User: The target is a 23S rRNA methyltransferase from Xanthomonadales.

Target sequence: MLLDDAERARWLAPGMRAVDLGAAPGGWTWQMVRRSIRVVAVDNGPMDAALMDSGLVEHRREDGFRYRPAKPVDWLLCDMVEQPRRIAALMAQWFAEGRCRMALFNLKLPMKKRYDEVRLCLGLLREAGIGDLRVKHLYHDREEITVFARRG

Starting minibinder: MKDIKDYSLEELAELLEERFEANIDSAKIEDGEVKMSGSVGSIYFEAEADAEYLEEAKELFVAVFLALQ

A model of the two together, with the target as the first chain:
Amino acid sequence: MLLDDAERARWLAPGMRAVDLGAAPGGWTWQMVRRSIRVVAVDNGPMDAALMDSGLVEHRREDGFRYRPAKPVDWLLCDMVEQPRRIAALMAQWFAEGRCRMALFNLKLPMKKRYDEVRLCLGLLREAGIGDLRVKHLYHDREEITVFARRG
Amino acid sequence: MKDIKDYSLEELAELLEERFEANIDSAKIEDGEVKMSGSVGSIYFEAEADAEYLEEAKELFVAVFLALQ
């Protein structure tokens, strides 16, 4: 379990702010909205209508690699389909520039040299000053790992 | 040192604790599922998989700890 019940209560609290890169149609955005967390959903694709009706979602049709929030947010979410080292570098950039306090993201592992890629990605994240890094692999998602990162 | 495939889950957990000073919380097969979890420093890892994927789970587990090198 990446976060226990106490951690979820503390770190997924109403009134927080999140950015969801690659958000459409809104699976991770929904998880935030159901906890009364405001989300900027960044995706060129359409968001679920019920999510938009919630009043807690701002949909931005922008490139997730170029989007920058006006102020730091509590959460960065990223489920964009891309090379894992590109995703890890983007996450590292957000932490290094103080744009978020916590992040949850997936890394889609390559078929070849998969474990070399994991080592590279985790190295980039550690170099960005992330003090709490948790990795989960669920076997039905065998080609990807889920990473939780929190500023130390 | 033997190949990773030659280690049982229990032996692998012992190796990781001895060599990398890891803290292994679980390394077992129960009801046809592999359950592995542990930490080194600030990195925590867990995996759940059907036991037929035991070897892949072992290799990913080691790769996470090797990222601390």

Model: All structures and binding outcomes here are computed predictions, not measurements.

User: What does Y53F, in a binder loop, do in the first round?

Model: The starting design has no reliable placement on the target, so Y53 has no assignable contacts. By the model, the variant is about as likely to bind. Removing the hydroxyl leaves it unplaced, and the start remains the template for further edits.

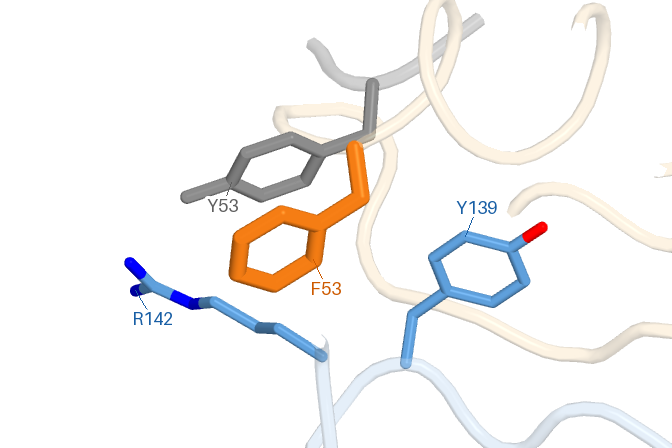
Binder edit Y53F, with the old side chain gray, the new one orange, and target Y139 and R142 blue. Here and below, any dashes link polar atoms that lie close in one sampled model; the text counts only contacts that most of the models share.

User: What about S42W in a loop and A67Y in helix 2?

Model: Neither original residue has defined contacts. The predicted chance of binding hardly moves, and the binder still finds no clear site.

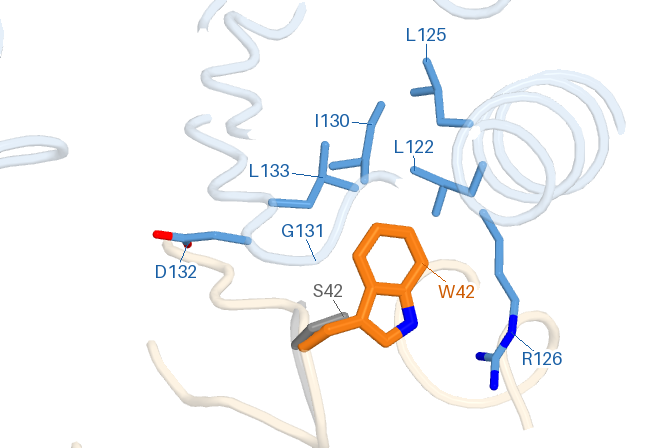
S42W near target L122, R126 and I130.

User: And S42L alone?

Model: Again, S42 has no known partner. The model finds this design far more likely to bind, and it becomes the template. It now docks through strand 3 and helix 2. L42 itself only grazes target G131, too little to explain the gain.

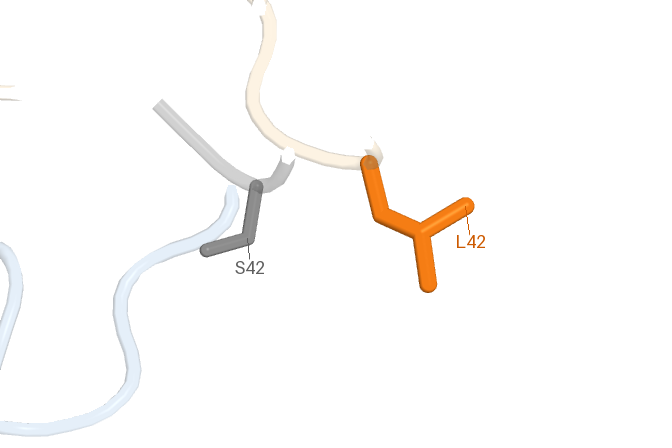
S42L, with the old binder overlaid on the new pose and no target residue close enough to draw.

User: Next, F45Y, E56M and E59V?

Model: F45, in strand 3, brushes target L133. In helix 2, E56 and E59 lie against target Y115, and E56 forms a salt bridge with target R142. Binding becomes far less likely in the model. The defined pose disappears, perhaps partly through losing that charge pair, though no edit is isolated.

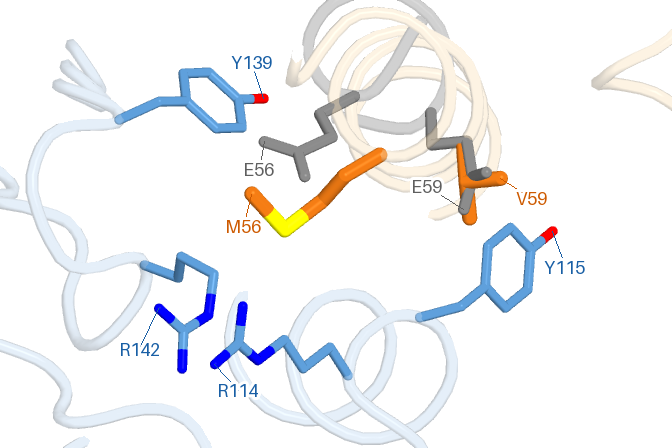
E56M and E59V near target Y115 and R142.

User: How do L16S and E33I fare?

Model: L16, in helix 1, has no lasting target contact, while E33, in strand 2, pairs with the charge of target K136. This variant is predicted to be far less likely to bind. Docking becomes uncertain, and either edit could be responsible.

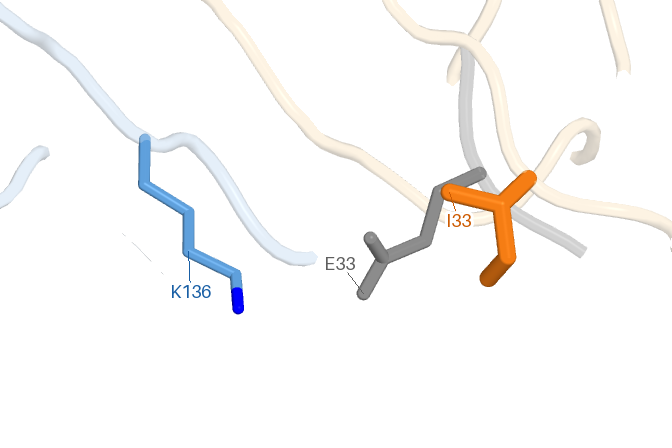
E33I beside target K136, with the variant overlaid on the template's pose.

User: What about M36F with E59F?

Model: M36, in strand 2, has no regular target partner, and E59 rests on target Y115. The model makes binding far less likely. No clear pose remains, possibly because the rings crowd the interface or the binder's own fold.

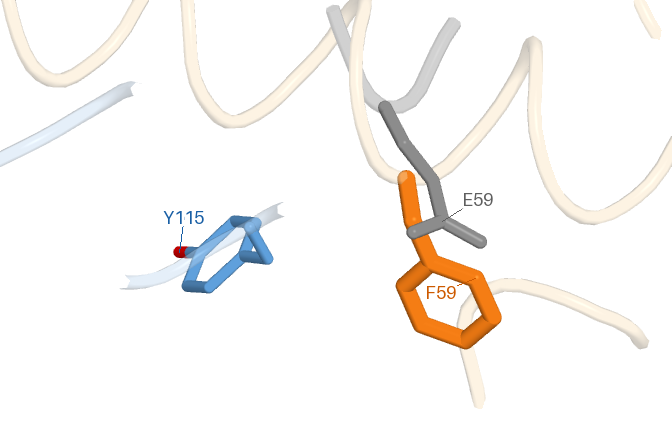
E59F beside target Y115.

User: And E46N, D50E and L60A?

Model: In strand 3, E46 makes backbone hydrogen bonds with target L133 and V135, as D50 does with target H137. L60, in helix 2, sits against target Y115 and V135. Together the edits leave the design far less likely to bind, by the model. It loses its placement; alanine may leave a hydrophobic gap, but the strand edits could also matter.

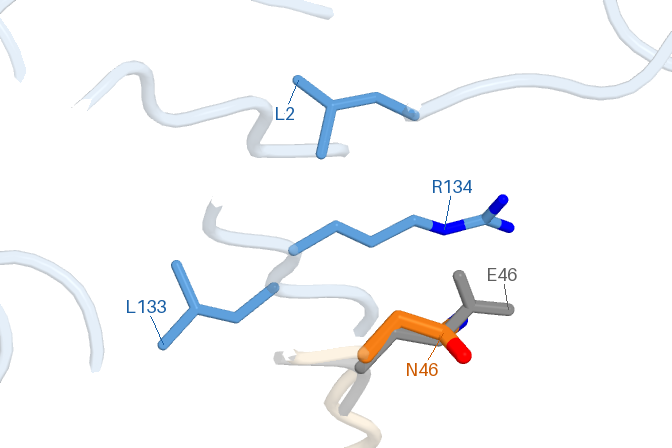
E46N near target L2, L133 and R134, overlaid on the template's pose.

User: What happens with L16S, E33I and E55D?

Model: Only E33 has a persistent contact, its salt bridge to target K136. The model rates this design more likely to bind, so all three edits enter the template. None of the new residues steadily touches the target. Adding E55D in helix 2 reverses the result of the other two edits alone, for reasons the contacts don't reveal.

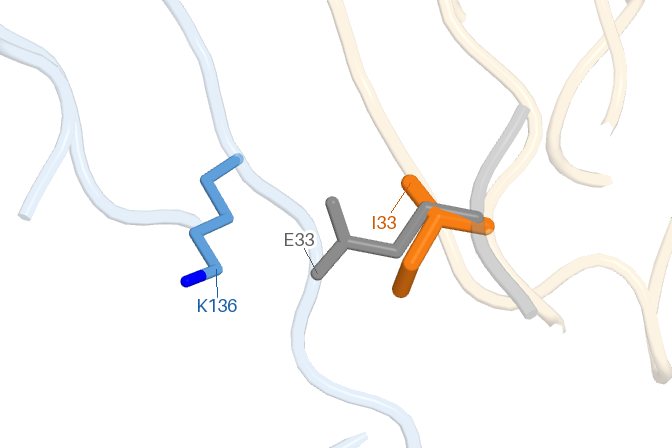
E33I beside target K136.

User: How about A63F and A67T in helix 2?

Model: A63 nestles against target Y115, V118 and R119, and A67 against target R119 and L122. Binding is far less likely, according to the model. The binder no longer settles, suggesting that this helix face lacks room for larger side chains.

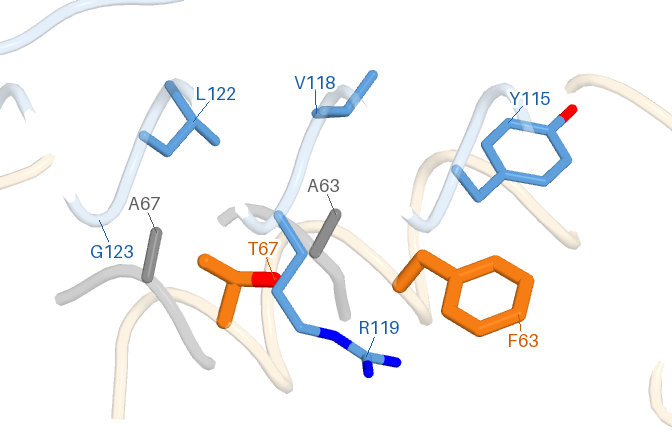
A63F and A67T facing target Y115, V118, R119 and L122.

User: And L66K, L68F and Q69F?

Model: L66 touches target R119, and L68 touches target R126 and L133. The backbones of L68 and Q69 hydrogen-bond to that same R126. The prediction is a design far less likely to bind. It has no dependable pose: lysine may repel the arginines, or the rings may fit poorly.

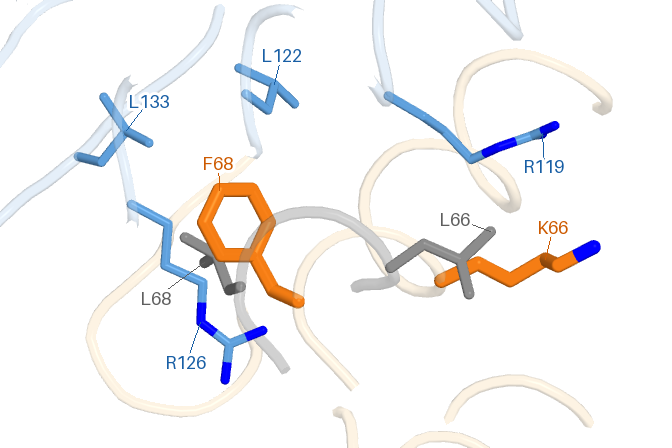
L68F and L66K near target R119, R126 and L133.

User: What do E46Q and F65I do?

Model: Besides its backbone bonds, E46 lies against target R134 and forms a salt bridge with it. F65, in helix 2, has no stable target contact. By the model, binding is more likely, and both edits join the template.

Q46 keeps the backbone bonds and packing without the salt bridge. Binder V64 gains contact with target L122 and V135, while binder A63 loses target R119. The helix may sit better, but neither edit can take sole credit.

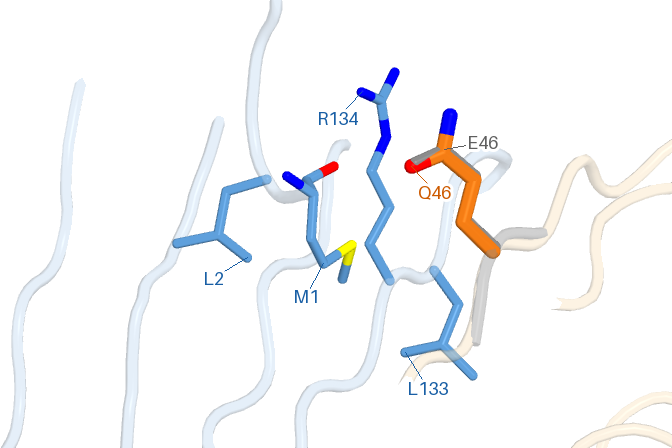
E46Q near target L2, L133 and R134.

User: What about I43Y and Q46L in strand 3?

Model: I43 rests on target G131, while Q46 pairs with the target strand and touches its R134. This variant comes out less likely to bind in the model. L46 preserves those contacts, and Y43 shifts to target R126 and I130. Either that shift or the loss of polarity at 46 could be the cost.

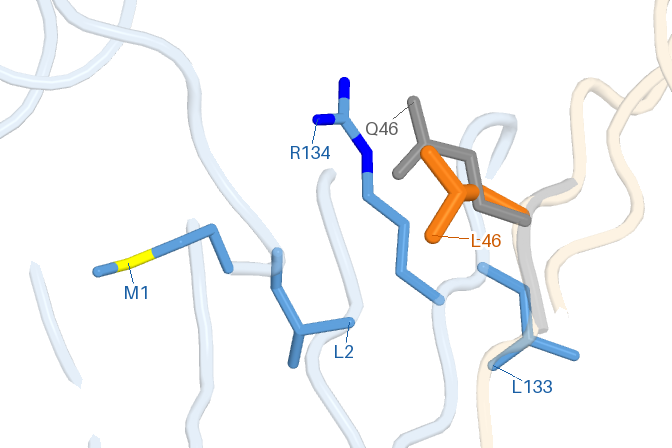
Q46L near target L2, L133 and R134.

User: And A67W by itself?

Model: A67 fits against target R119 and L122. The model judges the variant far less likely to bind. W67 trades that packing for a backbone hydrogen bond to target R126, while binder L68 loses target R126 and binder A63 loses target Y115. The bulky ring probably displaces the helix.

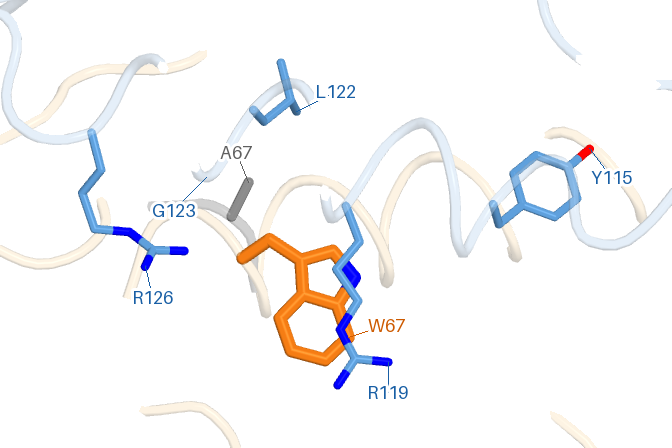
A67W among target R119, L122 and R126.

User: How does E48L fare?

Model: E48, in strand 3, touches target M1 and K136 and makes backbone bonds with target V135 and H137. With leucine, binding is predicted to be far less likely. No reliable pose survives. Leucine can make the same backbone bonds, so glutamate's polarity or charge near the lysine probably matters.

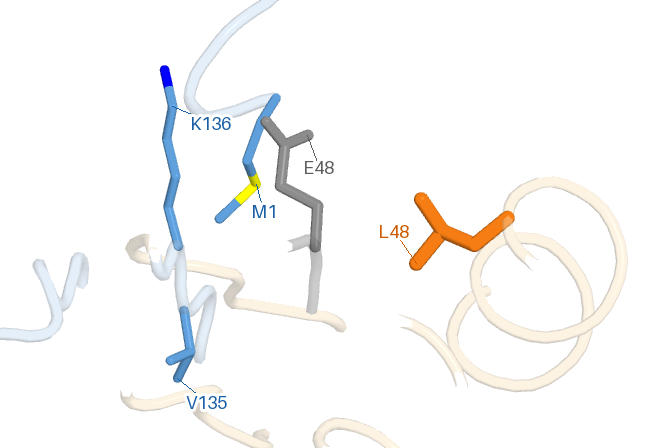
E48L near target M1, V135 and K136, overlaid on the template's pose.

User: What about I43F, F45Y and Q46E?

Model: I43 meets target G131, F45 skims target L133, and Q46 lies along target L133 to V135. The model finds this combination far less likely to bind. Its placement is unresolved. Earlier templates dock with E46, which casts suspicion on the aromatic edits without separating them.

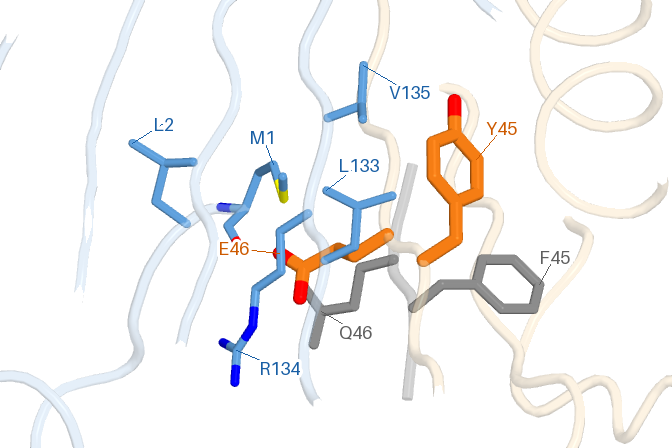
Q46E and F45Y near target L133, R134 and V135, overlaid on the template's pose.

User: And a round with F45Y, A49S and L66M?

Model: In strand 3, F45 and A49 lightly touch target L133 and H137, respectively, while L66 leans on target R119. By the model, this design is far less likely to bind. Yet Y45 and M66 keep their contacts, S49 hydrogen-bonds to the backbone of target H137, and binder D50 gains target L138. These contacts don't explain the drop.

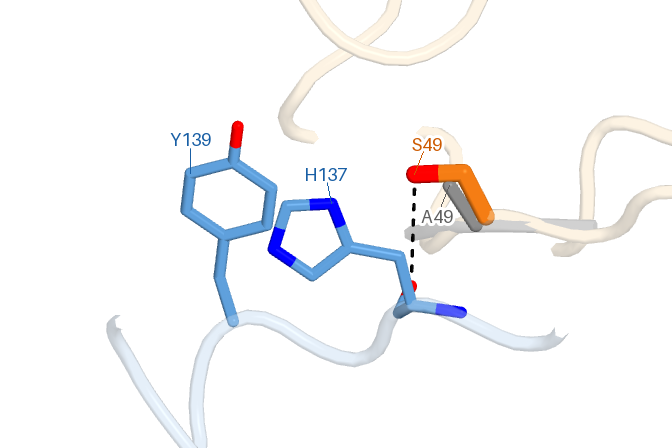
A49S near target H137 and Y139.

User: Which design is best overall, and what does this target want?

Model: The template carrying L16S, E33I, S42L, E46Q, E55D and F65I is best, and by the model it is far more likely to bind than the start.

Final sequence: MKDIKDYSLEELAELSEERFEANIDSAKIEDGIVKMSGSVGLIYFQAEADAEYLDEAKELFVAVILALQ

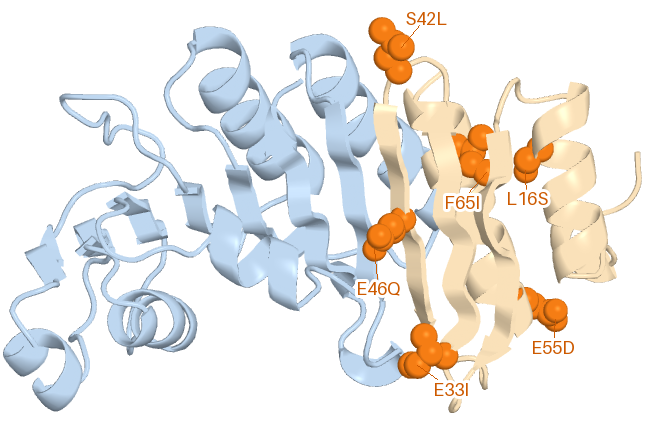
The whole final complex, with the target pale blue, the binder pale orange and side chains that differ from the start as orange spheres.

The predictions favor a paired strand beside a closely fitting helix. Binder Y44, Q46 and E48 make backbone hydrogen bonds along target G131, L133, V135 and H137. The favored strand has isoleucine at 43, a polar residue at 46 and glutamate at 48, with leucine just before it at 42.

On the helix, they favor small alanines at 63 and 67, surrounded by hydrophobic L60, V64, L66 and L68. Together with binder E59, these cover target Y115, V118, R119, L122, L133 and V135, while the binder's terminal backbone bonds to target R126.

The clearest things to avoid are bulk at 67 and leucine at 48. F45Y appears only in designs predicted to fare far worse, though never alone. Extra contacts do not guarantee better predicted binding, and positions with little target contact, such as 42 and 55, can still matter greatly.